# Shaping a nanobody for a mite fatty acid-binding protein

An arginine on one strand of the target, a fatty acid-binding protein from Acariformes mites, places a positive charge in a site whose helices are rich in hydrophobic side chains. The binder is a nanobody of 119 residues.

Target sequence: MVQFEGKYQLESSENFDEFLKELGVGFILRNLAKTTKPTIEVVKDGDYWVIKTHTSLKTTEIRFKIDEEFDESRMDGKTVKTVVVMDGDNTMVQTQKGDKEVKIIREFSETHLKTTCIVGEITSVRVYKRSV

Starting nanobody: QVKLQESGGGLVQPGESLTLSCAVSVRLSSFLNLGWYRQAPGKQREMVASILINGNTYYLDSVKGRFTVSRDNTKNTVKLQMNSLKPEDTAIYYCNAGDLYGEIYRNYWGQGTQVTVSS

A model of the two together, with the target as the first chain:
């Protein structure tokens, strides 16, 4: 079984601007996204997985159990139903069931985390290098 | 639910001023950015002014020196002071809030308020 826990630094990003455009994200955030190199931190906390996204301006996280639907809650009270399932022994598939369905496929290896983000016909691939 | 409600639009003469206000239903510190976009008939929506969580501001070149964006965290409001208005500023103005949740950037939009500057 691949070690999921660790920290991963963004190495490459393809088509993320188009992915965000499809989600209705405005120019300022898209421009920020182009210049931001987040660190992804994956932690196992009991039965829960925690995936943190660290940027210079903000750290956010999701917390979940595999195969259990959860509400992705924000401080503002808005929720989106989400589930994360395993695909094989190295891949987490996250489905967000909002206005538009968003899929986030995280493929873990000894050296990298490959994240594929899908909305409609748009696919973005972001590759992170494992640092610990 | 995040709600953004604009107010303060209207019909004015060239050279006059307006203040737009946006009431936000949650704490402003929740957002990565807050600001204003506009859309004139037949044109694409464009960023007018934005303030990031760290205080940095950004302005559309054609409004620099005339428009000022500000926030009041106590009142949960975002304002756009628009001075020396020109007919080219005629548009629907939208309050905008942005956030990062997980790995995904998301925006919230108000319904818009019309600003019309006589030609």
């Amino acid at each position: 079984m691949v070690q999921f826990e660790g920290k991963y630094q963004l190495e490459s990003s393809e088509n993320f601007d188009e992915f965000l455009k499809e989600l209705g994200v405005g120019f300022i955030l898209r421009n920020l996204a182009k210049t931001t190199k987040p660190t992804i931190e994956v932690v196992k906390d009991g039965d829960y997985w925690v995936i943190k996204t660290h940027t210079s301006l903000k750290t956010t996280e999701i917390r979940f159990k595999i195969d259990e639907e959860f509400d992705e809650s924000r401080m503002d009270g808005k929720t989106v139903k989400t589930v994360v399932v395993m695909d094989g022994d190295n891949t987490m598939v996250q489905t967000q069931k909002g206005d538009k369905e968003v899929k986030i496929i995280r493929e873990f290896s000894e050296t990298h985390l490959k994240t594929t983000c899908i909305v409609g016909e748009i696919t973005s691939v972001r590759v992170y290098k494992r640092s610990v | 639910q995040v709600k953004l409600q604009e107010s303060g639009g209207g019909l004015v003469q060239p050279g006059e001023s307006l203040t737009l206000s946006c009431a936000v239903s949650v704490r402003l510190s929740s957002f990565l950015n807050l600001g204003w976009y506009r859309q004139a008939p037949g044109k694409q929506r464009e960023m007018v002014a934005s303030i990031l969580i760290n205080g940095n501001t950004y302005y559309l070149d054609s409004v620099k020196g005339r428009f000022t964006v500000s926030r009041d965290n106590t009142k949960n409001t975002v304002k756009l002071q628009m001075n020396s208005l020109k007919p080219e500023d005629t548009a629907i103005y939208y309050c905008n809030a942005g956030d990062l949740y997980g790995e995904i950037y998301r925006n919230y939009w108000g319904q818009g308020t019309q600003v019309t500057v006589s030609s």

All structures and binding outcomes here are computed, not measured. Residues are numbered sequentially along each chain, without an antibody numbering scheme. Each variant changes the nanobody and is compared with the parent sequence, the best design so far.

## 1. Y108F

Binder Y108, in CDR3, hydrogen-bonds to target D76. Is Y108F a gain, a loss or a wash?

Prediction: A gain, and this becomes the parent sequence. F108 rests against target R74 and M75, while binder Y101 loses a hydrogen bond to target S73. The ring's packing may be worth more than the hydroxyl.

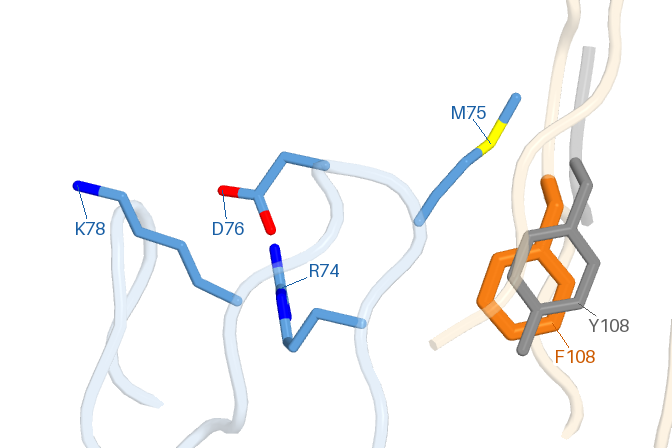
Y108F, with the old side chain gray, the new one orange, and target R74, M75, D76 and K78 blue. Here and below, any dashes link polar atoms that lie close in one sampled model; the discussion ignores those that don't recur across predictions.

## 2. L100F and F108L

In CDR3, L100 touches target T60, and F108 touches target R74 and M75. Imagine swapping them, with L100F and F108L. How would affinity compare?

Prediction: Lower modelled affinity. F100 adds contacts with target T53, T55 and K58, and L108 meets target M75 and D76, but binder E103 loses its salt bridge to target R106. Either change could be unsettling the loop.

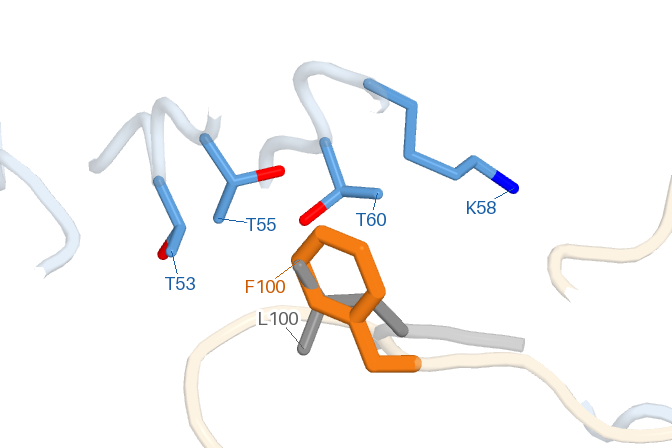
L100F with target T53, T55, K58 and T60.

## 3. F31W

F31, in CDR1, has no stable contact with the target. Should F31W be considered a downgrade?

Prediction: Yes, a downgrade. W31 grazes target K58, the nanobody shifts, and framework Y37 loses contacts with target G26 and F27. The larger ring may be hard to accommodate.

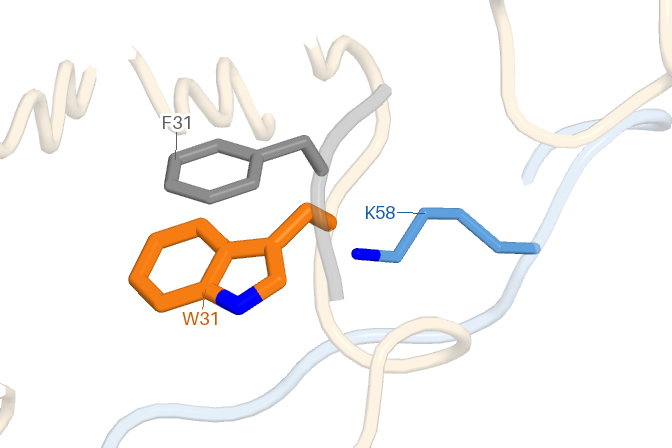
F31W with target K58.

## 4. I53E and R106I

I53, in CDR2, lies against target L57, and binder R106, in CDR3, hydrogen-bonds to target Q96. Are I53E and R106I together a help, a hindrance or neither?

Prediction: A large hindrance. E53 only brushes target L57 and K58, and I106 finds no steady partner. Each change gives up a well-matched contact, so either may be responsible.

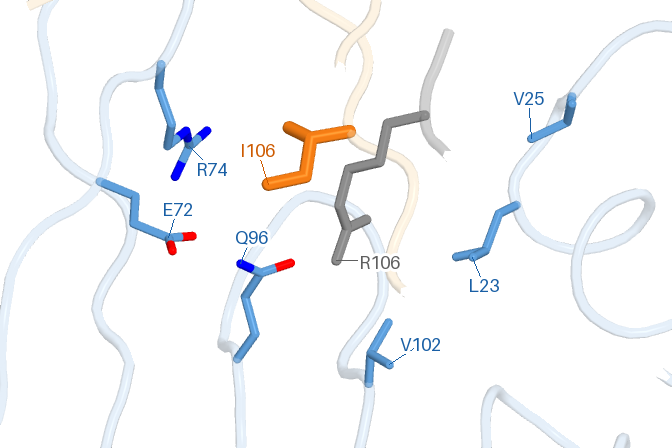
Binder R106I with target L23, V25, E72, R74, Q96 and V102.

## 5. L32H and F108N

Binder L32, in CDR1, nestles among target L29, L32 and L57, while binder F108 meets target R74 and M75. Would L32H with F108N mature affinity?

Prediction: No, predicted affinity erodes sharply. H32 touches target L32 and K58, N108 scarcely reaches target M75, and the nanobody moves. Making two hydrophobic contacts polar is the likely cost, though their shares are unknown.

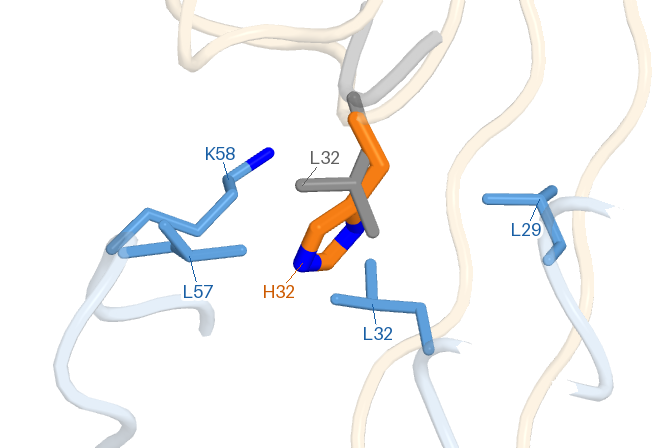
Binder L32H with target L29, L32, L57 and K58.

## 6. N33Q and L100E

N33, in CDR1, touches target L29, and binder L100 touches target T60. Do N33Q and L100E weaken or strengthen binding?

Prediction: They greatly weaken computed binding. Q33 moves to target I28, E100 makes only glancing contacts, and binder G102 loses its backbone hydrogen bond to target T53. A poorly paired charge may be costly, but N33Q could also contribute.

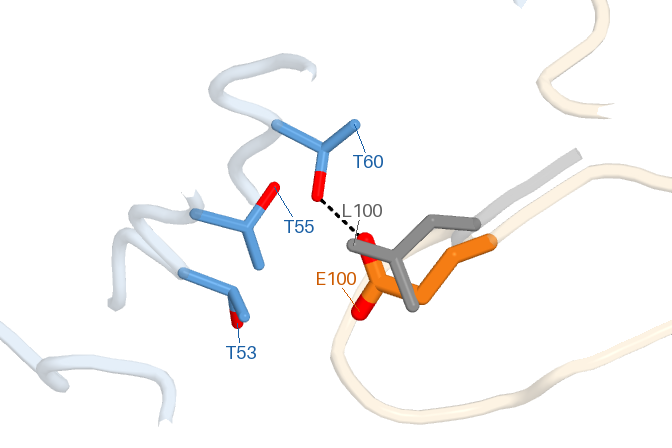
L100E with target T53, T55 and T60.

## 7. S30N

S30, in CDR1, hydrogen-bonds through its backbone to target K58. Is S30N a gain, a loss or a wash?

Prediction: A loss. N30 keeps that bond, while binder E103 loses one to target Y128. The local contacts do not explain the result.

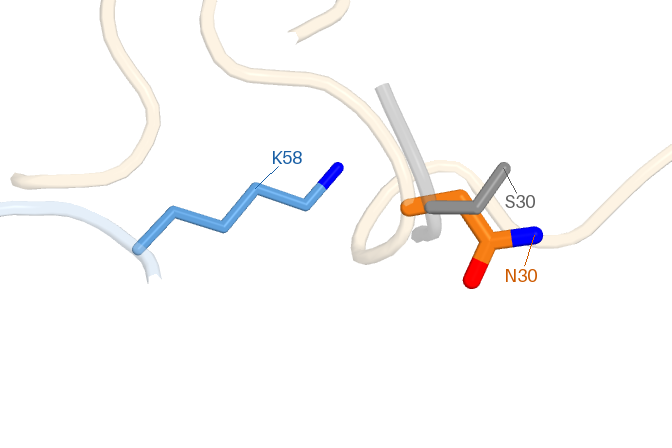
S30N with target K58.

## 8. Y105F

Y105, in CDR3, sits among target F16, L20, V25, L29 and A33. With Y105F as the only change, how would affinity compare?

Prediction: Far lower expected affinity. F105 keeps these neighbours except L29, but binder Y37, L100 and E103 each lose a packing contact, although E103 finds new partners. The hydroxyl may help position the loop, even in these hydrophobic surroundings.

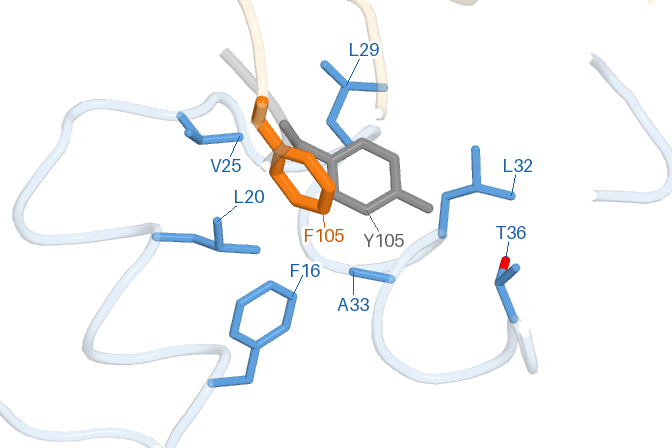
Y105F with target F16, L20, V25, L29, L32, A33 and T36.

## 9. N54W and N107I

N54, in CDR2, touches target L57. N107, in CDR3, touches target V25 and hydrogen-bonds to the backbone of target G26. Is N54W with N107I a downgrade?

Prediction: Yes, a steep one. W54 adds contact with target L32, but I107 loses the hydrogen bond and binder Y37 lets go of target G26 and F27. Lost polar anchoring, added bulk or both may be to blame.

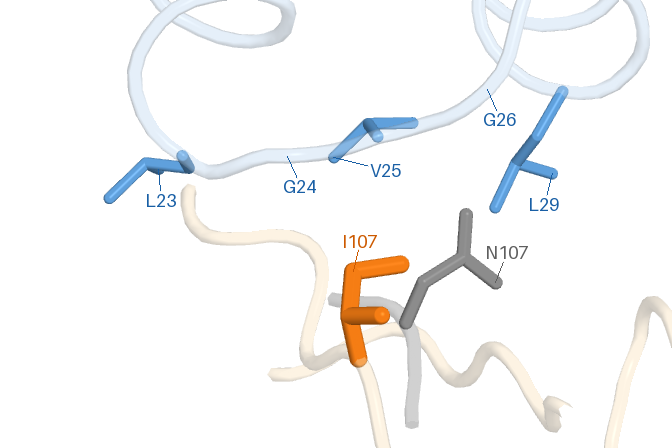
N107I with target L23, G24, V25, G26 and L29.

## 10. Y58W and E103R

Y58, in CDR2, leans on target I28. E103, in CDR3, touches target I40, forms a salt bridge with target R106 and hydrogen-bonds to target Y128. Do Y58W and E103R help, hinder or do neither?

Prediction: They hinder severely. The nanobody cannot be placed reliably, so its new contacts are unknown. Repulsion from target R106 is plausible, though Y58W is not tested alone.

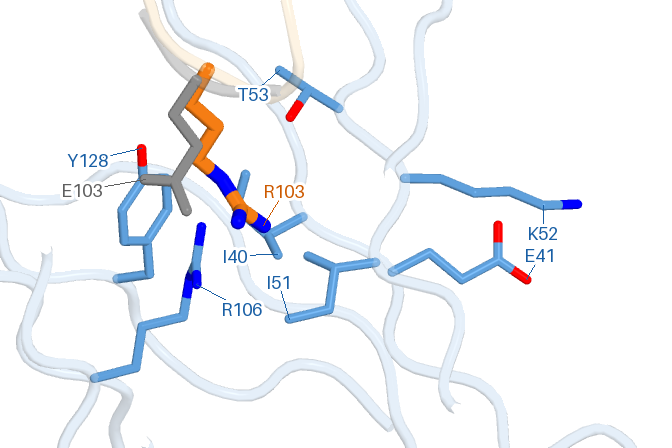
E103R, laid onto the parent's pose, with target residues including I40, T53, R106 and Y128.

## 11. I104E and Y105F

Binder I104, in CDR3, contacts target F19 and I104, while binder Y105 lies among hydrophobic residues of the target's helical region. Would I104E with Y105F mature affinity?

Prediction: No, modelled affinity falls steeply. E104 hydrogen-bonds to target Q94 and Q96 but nears negatively charged target E72, and the nanobody shifts. Y105F is already very costly alone, so any penalty from repulsion is uncertain.

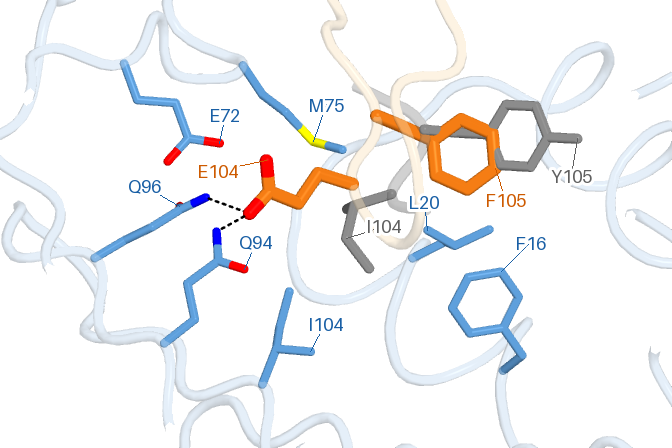
Y105F and I104E with target F16, L20, E72, M75, Q94, Q96 and I104.

## 12. N56V and N107D

N56, in CDR2, has no steady target partner, while binder N107 engages target V25 and G26. Do N56V and N107D weaken or strengthen binding?

Prediction: They strengthen predicted binding, and both join the parent sequence. V56 still lacks a partner. D107 keeps the V25 contact and the hydrogen bond to the G26 backbone, and adds target L29. That makes it the likelier contributor, though neither change is isolated.

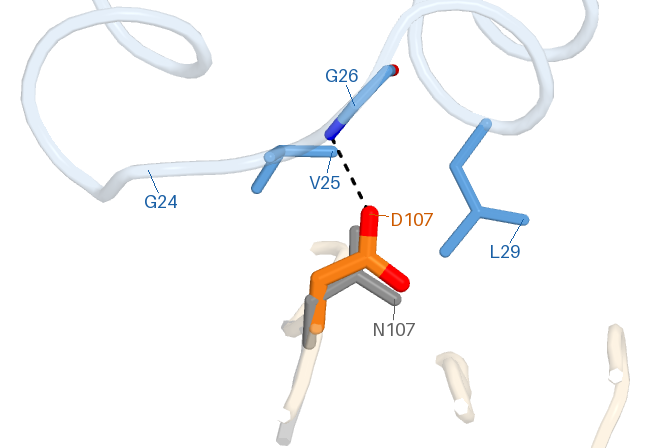
N107D with target G24, V25, G26 and L29.

## 13. S30D and L52I

The backbone of binder S30 bonds to target K58, and L52, in CDR2, skims target I28 and L57. Is S30D with L52I a gain, a loss or a wash?

Prediction: A wash, so the parent sequence stays. D30 keeps the backbone bond and I52 settles against target L57. The effects may be small or may cancel.

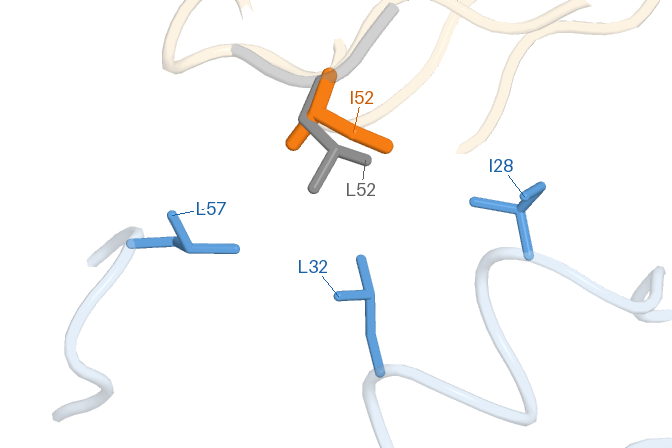
L52I with target I28, L32 and L57.

## 14. Y58M and Y101F

Binder Y58 rests on target I28, and Y101, in CDR3, on target E72 and M75. Imagine making Y58M and Y101F together. How would affinity compare?

Prediction: Higher computed affinity, and both changes carry forward. M58 stays on target I28. F101 lies along target E72, S73, K78, T79 and V80, and its backbone hydrogen-bonds to target Q96. Binder V2, V26 and S30 also gain contacts. Shedding the hydroxyl may let the ring seat better, but Y58M may share the credit.

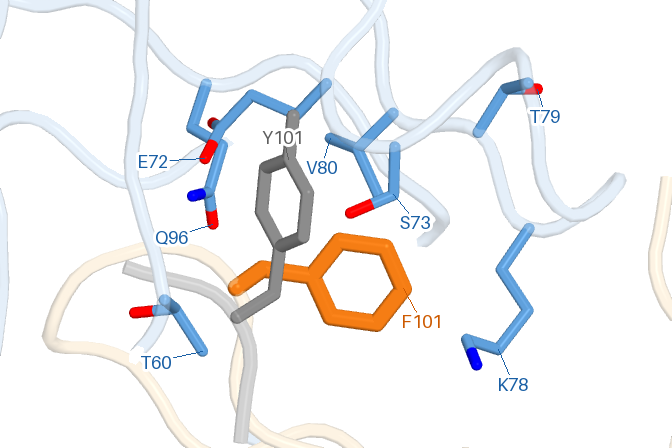
Y101F with target T60, E72, S73, K78, T79, V80 and Q96.

## 15. I53H

Binder I53 lies against target L57. Should I53H be considered a downgrade?

Prediction: Yes, a large one. H53 still touches target L57, but binder N54 no longer does. A flat, polar ring probably fits this leucine less well than isoleucine does.

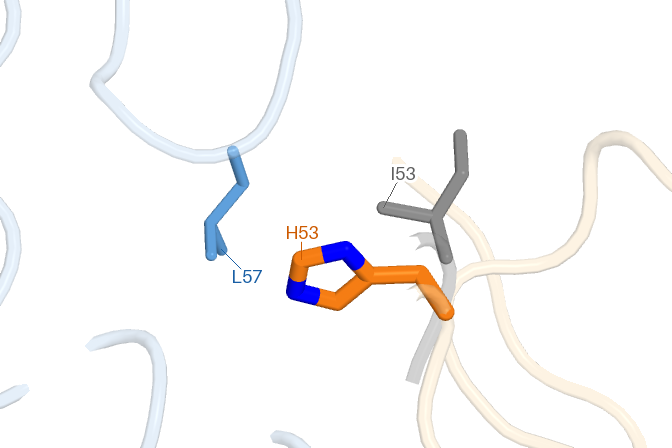
I53H with target L57.

## What this target wants

The best design is variant 14, which carries N56V, Y58M, Y101F, N107D and Y108F and is predicted to bind far better than the start.

Final sequence: QVKLQESGGGLVQPGESLTLSCAVSVRLSSFLNLGWYRQAPGKQREMVASILINGVTMYLDSVKGRFTVSRDNTKNTVKLQMNSLKPEDTAIYYCNAGDLFGEIYRDFWGQGTQVTVSS

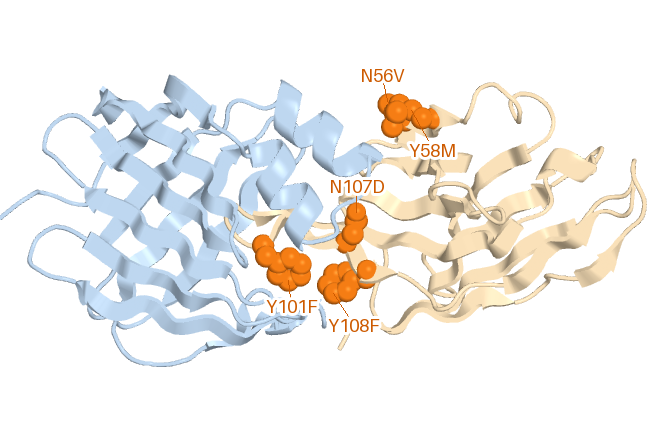
The final complex, with the target pale blue, the binder pale orange and side chains that differ from the start as orange spheres.

The predictions favor an interface carried largely by CDR3. The preferred loop has acidic E103 facing target R106, aliphatic L100 and I104, tyrosine at 105, and an arginine at 106 reaching target Q96. It also has a small hydrogen-bonding residue such as aspartate at 107, and phenylalanines at 101 and 108. Of these, only the choices at 105 and 108 are tested alone.

Outside that loop, the predictions favor hydrophobic binder L32, I53 and M58 against the patch of target I28, L29 and L57, with framework Y37 bonded to the nearby target backbone. They argue against removing the Y105 hydroxyl, enlarging F31, placing asparagine at 30 or making position 53 polar. Less certainly, because the evidence comes from paired changes, they disfavor a positive charge at binder position 103, an acid at 100 and a hydrophobic residue at 107.